The target is caspase recruitment domain-containing protein 19, from Euteleosteomorpha, and the sequence used may be a single domain of it. The surface covered by the binder combines a helical face, where acidic and basic side chains mix with histidine and isoleucine, with a neighbouring loop that presents isoleucine and tyrosine. A 79-residue minibinder lays two helices across it.

Target sequence: MTDLDDYHEQLQKDAHFLCSDQRMDTELVDRLVLQLNRIYPQILSDKEAHRFRNQSVPTKVRLAELLKHLNEKGEESCHEFYRGLHIHAEDIYYSLPSRVRQRGENT

Starting binder sequence: HMSRRMRRRMRRMLRRIKRILMRLLKRLNRMRIAAHRRAEEAAAAGDEEGVAAAERENKELRMMQDMAPELLPMVHRLQ

Structure prediction before any mutation:
Amino acid sequence: MTDLDDYHEQLQKDAHFLCSDQRMDTELVDRLVLQLNRIYPQILSDKEAHRFRNQSVPTKVRLAELLKHLNEKGEESCHEFYRGLHIHAEDIYYSLPSRVRQRGENT
Amino acid sequence: HMSRRMRRRMRRMLRRIKRILMRLLKRLNRMRIAAHRRAEEAAAAGDEEGVAAAERENKELRMMQDMAPELLPMVHRLQ
């Protein structure tokens, strides 16, 4: 198995943290869904974006389904999620288990 | 060895660098969104050359967008 960027594994490690973190609120999740819908290549189709922005579904459920969906789509989709998270939620991005372990220790 | 004053000055400089890099990333992201919209318009018009140009632009912007994350972990680590 060759893996230059292992973003799907990072997302598997980070999924529980993301779904438990209260900073991952409805506005942020909606912004991330729109990010993935509006960039090229389009990671989320218009139909998928409507699905993950359905307000009748609790936000934590929508986020869990989104992360599962991105893992199924593959490495590039997971990478684009992290690009979007970095831009829209810098504080969460640097708090992720995958990022904290890479730092090694607190400064 | 480095004094407390020097560490504080270095942290301020690194925070300024981080702010500049984050602004660049956000600008690149807006450019990617704009290029995607142009690609959609070109596709609707049957303009295959316009689609290909927008795709190339997005690849270049994505590459530039990935350069900053190699610097930002170092800045964050020093805070």
């Amino acid at each position: 198995m060759t893996d230059l960027d292992d973003y799907h594994e990072q997302l598997q490690k980070d999924a529980h943290f993301l779904c438990s973190d209260q900073r991952m609120d409805t506005e942020l999740v909606d912004r991330l869904v729109l990010q993935l819908n509006r960039i090229y290549p389009q990671i989320l189709s218009d139909k998928e974006a409507h699905r993950f922005r359905n307000q009748s579904v609790p936000t934590k459920v929508r986020l869990a389904e989104l992360l599962k969906h991105l893992n199924e789509k593959g490495e590039e989709s997971c990478h684009e999620f992290y690009r979007g998270l970095h831009i829209h939620a810098e504080d969460i991005y640097y708090s992720l288990p995958s990022r904290v372990r890479q730092r090694g220790e607190n400064t | 060895h480095m004094s407390r004053r020097m560490r504080r000055r270095m942290r301020r400089m690194l925070r300024r660098i981080k702010r500049i890099l984050m602004r660049l990333l956000k600008r690149l992201n807006r450019m990617r969104i704009a290029a995607h919209r142009r690609a959609e318009e070109a596709a609707a018009a049957g303009d295959e050359e316009g689609v290909a140009a927008a795709e190339r632009e997005n690849k270049e912007l994505r590459m530039m967008q990935d350069m900053a994350p190699e610097l930002l972990p170092m800045v964050h680590r020093l805070q």

All structures and binding outcomes here are computed predictions, and none has been tested in an assay. Each step makes substitutions in the parent sequence, the best design so far, and is judged against it.

## Step 1: H36T and Q79R

Together, H36T and Q79R leave predicted affinity about the same. In the binder's first helix, His36 rests against the target's Arg38, Ile39 and Tyr40. Threonine still touches the first two and hydrogen-bonds to the Tyr40 backbone. Binder position 79, at the chain's end, makes no lasting contact in either form, while binder Arg62 loses its salt bridge to target Glu76. Neither substitution is kept.

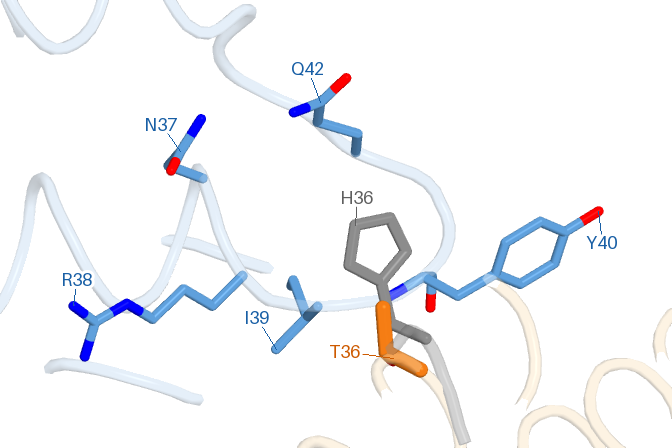
H36T beside target Arg38, Ile39 and Tyr40, with the old side chain in gray, the new one in orange and target residues in blue. The close-ups each come from a single predicted structure, whose polar contacts are dashed; the text follows the consensus of the predictions, so the two can differ.

## Step 2: P69E

P69E is predicted to stabilize the complex. Pro69, in the binder's second helix, lies against target His86. Glutamate instead hydrogen-bonds to target His79 and forms a salt bridge with target Arg83, while binder Arg62 no longer crowds that like-charged arginine. Better charge pairing probably explains the gain, and removing a proline may also steady the helix. This variant becomes the parent sequence.

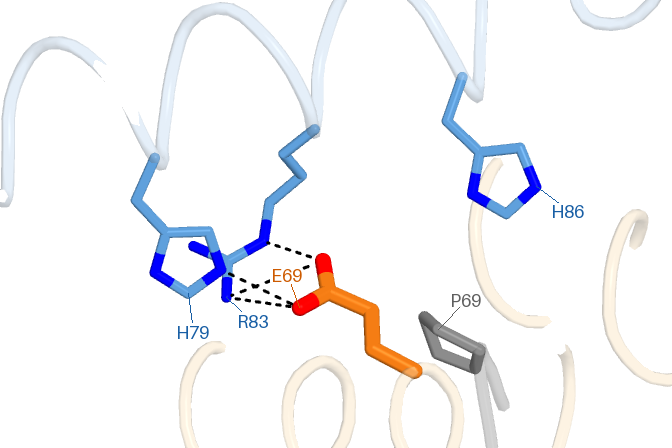
P69E with target His79, Arg83 and His86.

## Step 3: N29Y and E69R

Predicted affinity is far lower with N29Y and E69R, and the binder can no longer be placed reliably. In the parent sequence, first-helix Asn29 hydrogen-bonds to target Gln35 and touches target Ile87, a niche that tyrosine may overfill. Arginine at binder position 69 would face the target's Arg83 with a like charge. Either could be responsible, and both are dropped.

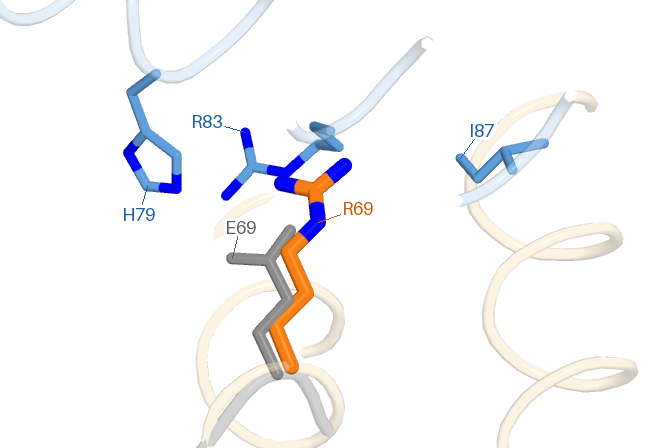
E69R laid onto the parent's pose, near target His79, Arg83 and Ile87.

## Step 4: E55K and N58T

The pair E55K and N58T is predicted to be harmless, though no improvement. From the binder's second helix, Glu55 hydrogen-bonds to target Tyr40 and Asn58 to its backbone. Lysine and threonine give up these bonds but stay against the tyrosine, suggesting that simple contact suffices here. The parent sequence is unchanged.

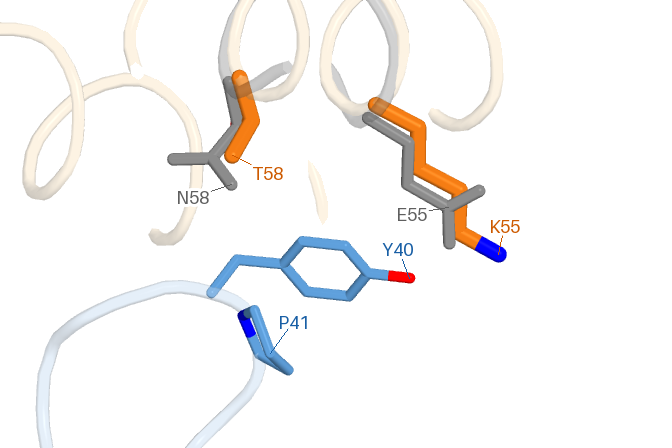
E55K and N58T beside target Tyr40 and Pro41.

## Step 5: M22K and R62K

M22K with R62K is predicted to destabilize the complex. Met22, in the binder's first helix, covers target His86 and Glu90. Lysine trades that cover for a salt bridge to Glu90, while binder Lys18 loses its own bridge to Glu90 and its contact with target Tyr94. Binder Lys62 retains the bridge to target Glu76. The new ion pair may merely displace an old one, but the two substitutions are not separated, and neither is kept.

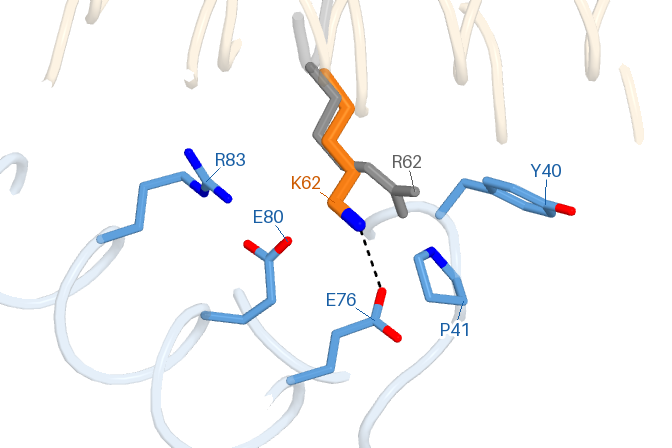
R62K among target Tyr40, Glu76, Glu80 and Arg83.

## Step 6: R32Y and E55K

Combining R32Y and E55K lowers predicted affinity. Arg32, in the binder's first helix, touches target Ile39, hydrogen-bonds to the target's Tyr40 backbone and pairs with target Glu80. Tyrosine preserves all but the salt bridge, which binder Arg62 takes up. Binder Lys55 falls away from the target, and binder His36 and Asn58 lose contacts with its loop. Since E55K was tolerated in step 4, R32Y is the likelier cause. The variant is set aside.

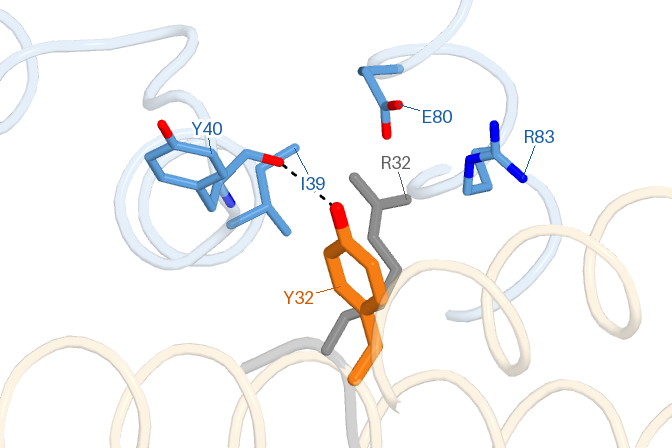
R32Y with target Ile39, Tyr40, Glu80 and Arg83.

## Step 7: I33D

On its own, I33D is predicted to be very harmful. Ile33, in the binder's first helix, leans on target Arg38, which aspartate only grazes, forming no salt bridge despite the opposite charge. So small a change in contacts hardly explains so large a loss. Aspartate's short, charged side chain and poor fit to helices may both contribute. Isoleucine stays.

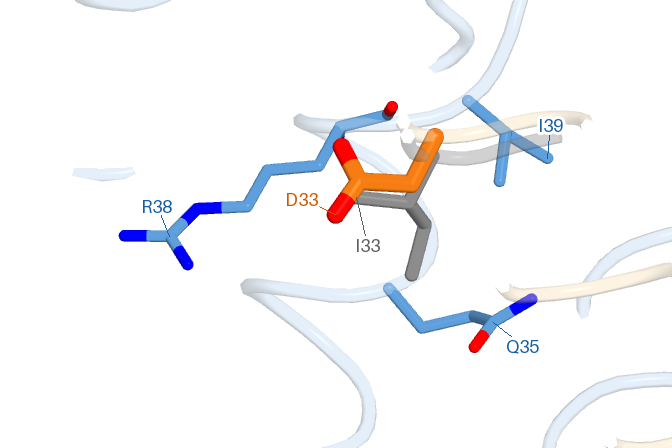
I33D near target Gln35, Arg38 and Ile39.

## Step 8: K26F and H36F

K26F and H36F make little difference to predicted affinity. In the binder's first helix, Phe26 meets target Ile87 as lysine did, and Phe36 keeps histidine's contacts while also reaching target Gln42. Meanwhile binder Arg32 slips off target Ile39, and binder Ile33 off target Arg38. The aromatic rings seem to redistribute contact without improving it, and they are not retained.

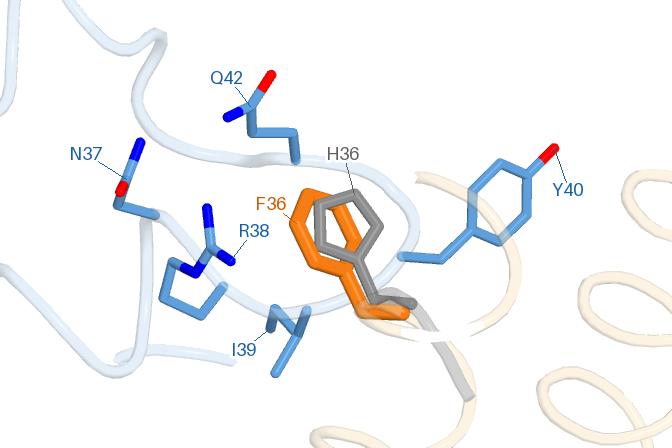
H36F against target Arg38, Ile39, Tyr40 and Gln42.

## Step 9: E55Q

E55Q is predicted to be harmless. Glutamine at binder position 55 remains against target Tyr40 but lacks glutamate's hydrogen bond to it. As step 4 suggested, neither that bond nor the negative charge appears to matter much. With nothing gained, the parent sequence keeps glutamate.

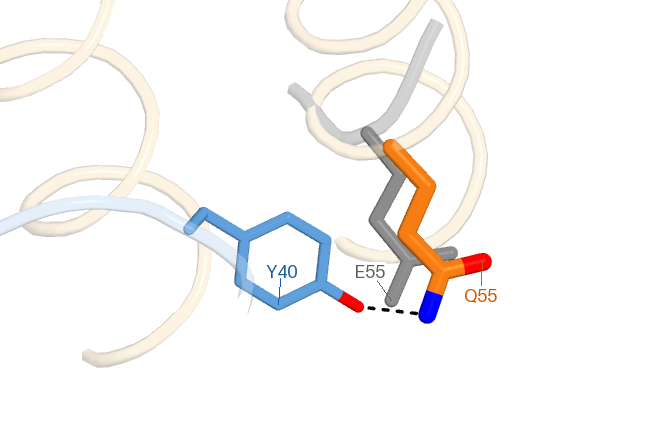
E55Q beside target Tyr40.

## Step 10: L25K and E69V

L25K and E69V together are predicted to destabilize the complex severely, leaving no dependable binding geometry. Leu25, in the binder's first helix, only brushes target His86 and Ile87, and lysine might bring a poorly solvated charge between the proteins. Valine at binder position 69 cannot reproduce glutamate's bonds to target His79 and Arg83. As in step 3, the loss of Glu69 is suggestive but not isolated. Both substitutions are rejected.

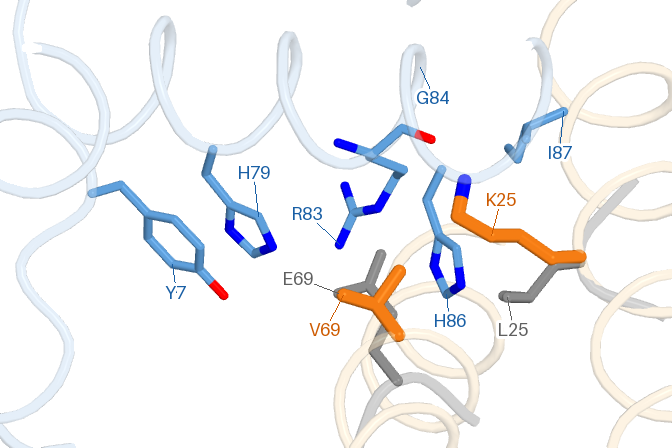
E69V and L25K laid onto the parent's pose, near target His79, Arg83, His86 and Ile87.

## Step 11: A43E

Predicted affinity holds level with A43E. This position in the binder's first helix makes no persistent contact with the target as either alanine or glutamate, which probably explains the indifference. Binder Lys18 loses touch with target Tyr94 at no evident cost. The parent sequence stands.

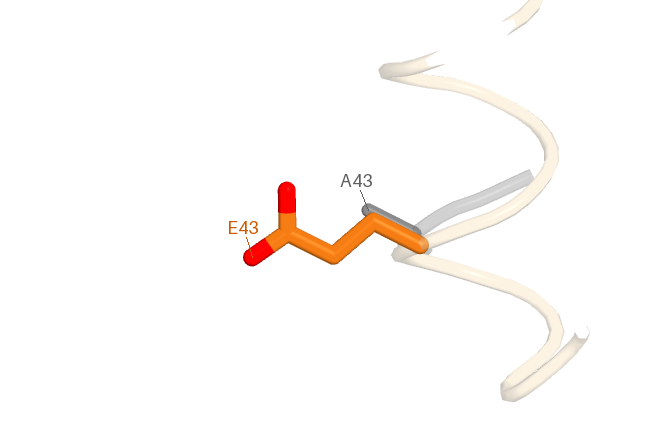
A43E, with no target residue close enough to be drawn.

## Step 12: I33A and R62K

The combination of I33A and R62K is predicted to be harmful. Binder Ala33 scarcely reaches target Arg38, where isoleucine made contact, while binder Lys62 preserves the salt bridge to target Glu76. Shortening the side chain at 33 may matter, as in step 7, but R62K also accompanied the loss in step 5. The blame cannot be assigned, and neither is carried forward.

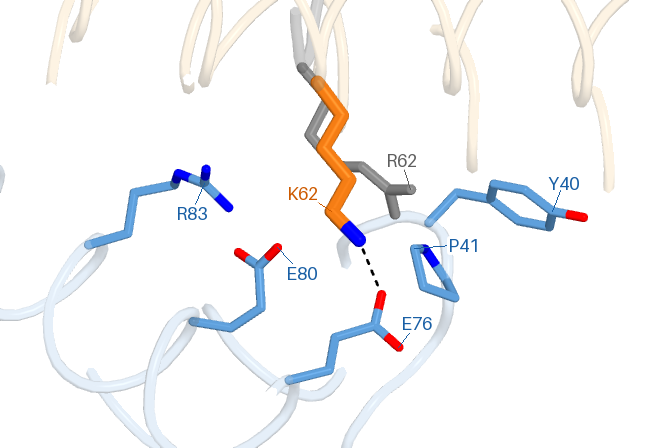
R62K near target Tyr40, Glu76, Glu80 and Arg83.

## Step 13: N29E and D66N

With N29E and D66N, predicted affinity is much lower. Binder Glu29 keeps asparagine's links to target Gln35 and Ile87 but brings a negative charge close to target Glu80. In the binder's second helix, Asp66 has a salt bridge to target Arg83, which asparagine reduces to a hydrogen bond. Added repulsion and weakened attraction are both plausible causes. The pair is discarded.

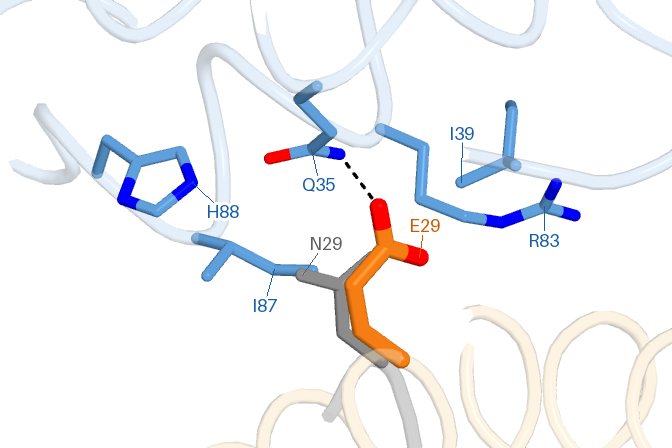
N29E among target Gln35, Ile39, Arg83 and Ile87.

## Step 14: I33R and H36K

I33R plus H36K is predicted to leave the complex about as stable as before. Binder Arg33 lies along target Arg38 despite their shared charge, and binder Lys36 maintains histidine's contacts while extending to target Gln42. Long aliphatic stems can apparently stand in for the original side chains, which suggests that reach matters more than charge at position 33. The parent sequence remains in place.

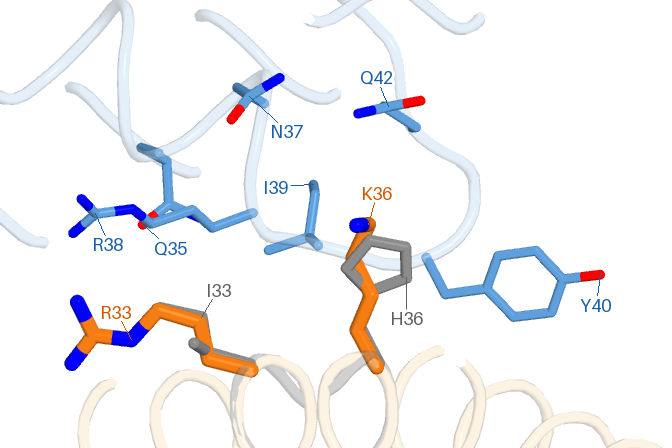
H36K and I33R along target Gln35, Arg38, Ile39, Tyr40 and Gln42.

## Step 15: R32K

R32K lowers predicted affinity. Binder Lys32 still touches target Ile39 and hydrogen-bonds to the target's Tyr40 backbone, but it loses the salt bridge to target Glu80 while remaining near the like-charged target Arg83. Tyrosine lost the same bridge in step 6. Arginine's longer reach and broad guanidinium group probably let it serve the loop and Glu80 at once, and it is retained.

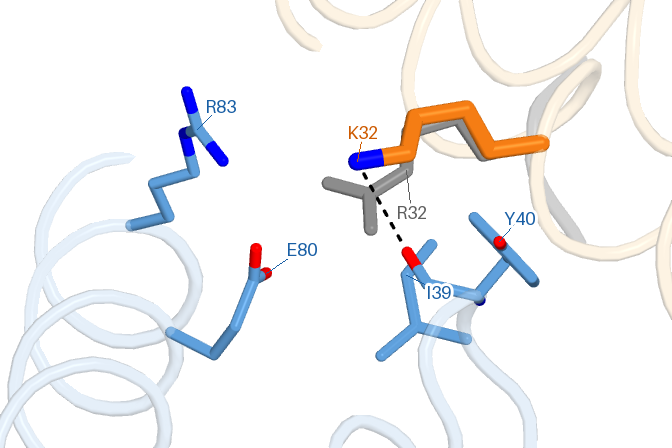
R32K with target Ile39, Tyr40, Glu80 and Arg83.

## Step 16: E40S

E40S has no appreciable effect on predicted affinity. Neither glutamate nor serine at this position in the binder's first helix engages the target consistently. Binder Glu55 loses its hydrogen bond to target Tyr40, a loss already tolerated in steps 4 and 9. The substitution is not adopted.

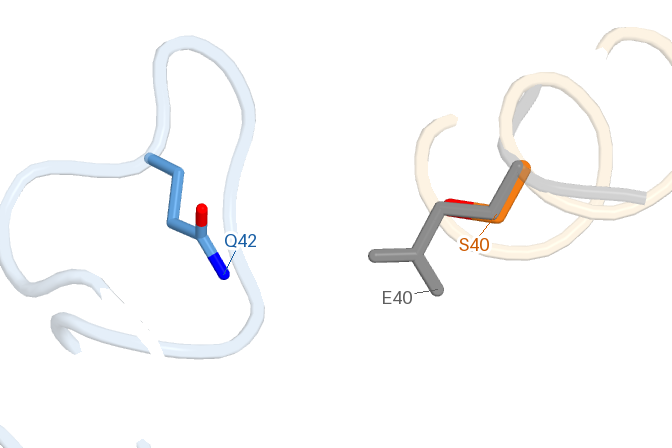
E40S near target Gln42.

## Step 17: H36N and P73A

H36N and P73A together are predicted to stabilize the complex greatly. Binder Asn36 stays against target Ile39 and Tyr40, and replaces histidine's contact with target Arg38 by a hydrogen bond to that residue's backbone. Binder position 73 has no lasting target contact before or after, but alanine may regularize the second helix, where binder His76 now hydrogen-bonds to the backbone of target Arg99. Either change, or both, could supply the gain. This variant becomes the parent sequence.

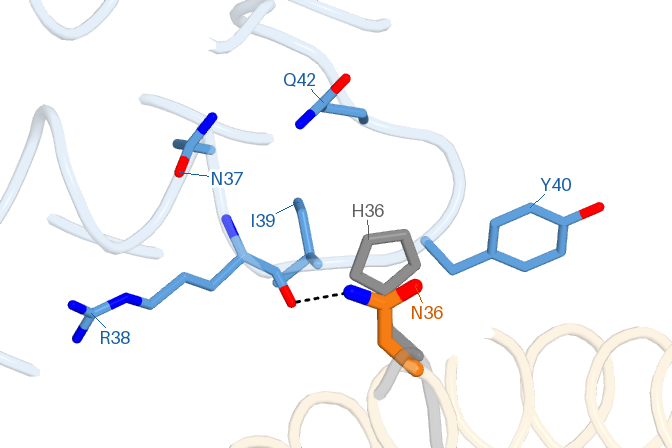
H36N beside target Arg38, Ile39 and Tyr40.

## The resulting design

The best design carries H36N, P69E and P73A. Its predicted affinity is far higher than that of the starting binder, and its interface is modelled with confidence.

Final binder sequence: HMSRRMRRRMRRMLRRIKRILMRLLKRLNRMRIAANRRAEEAAAAGDEEGVAAAERENKELRMMQDMAEELLAMVHRLQ

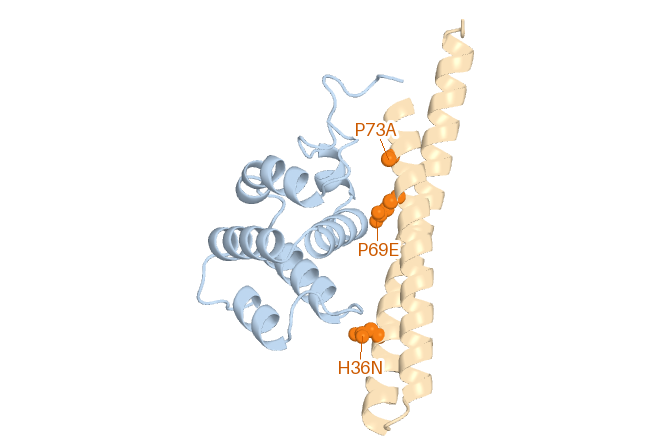
The whole final complex, with the target in pale blue, the binder in pale orange and the side chains that differ from the start as orange spheres.

## What this target wants from a binder

On the target's helical face, the predictions favor matched charges. Target Arg83 is met by the binder's acidic Asp66 and Glu69, the latter also bonding to target His79. Target Glu80 is best served by arginine at binder position 32, where even lysine falls short. Binder Arg62 and Lys18 pair with target Glu76 and Glu90. Around target His86 and Ile87, the favored design keeps nonpolar Met22 and Leu25 and a neutral Asn29, although these were only varied alongside other substitutions.

At the target's Arg38 to Tyr40 stretch, binder position 36 accepts varied side chains, and the best prediction combines a backbone-bonding asparagine there with alanine at 73. Binder position 33 does well with isoleucine and tolerates arginine. Binder positions 55 and 58 can forgo their hydrogen bonds to target Tyr40, and the changes tried at 40 and 43 make little difference.

The clearest things to avoid are aspartate at binder position 33 and lysine at 32. Paired substitutions also caution against removing the acids at 66 and 69, placing bulk or negative charge at 29, and introducing lysine at 22, 25 or 62. Both predicted gains include the removal of a proline from the binder's second helix, which suggests that a regular helix suits this surface.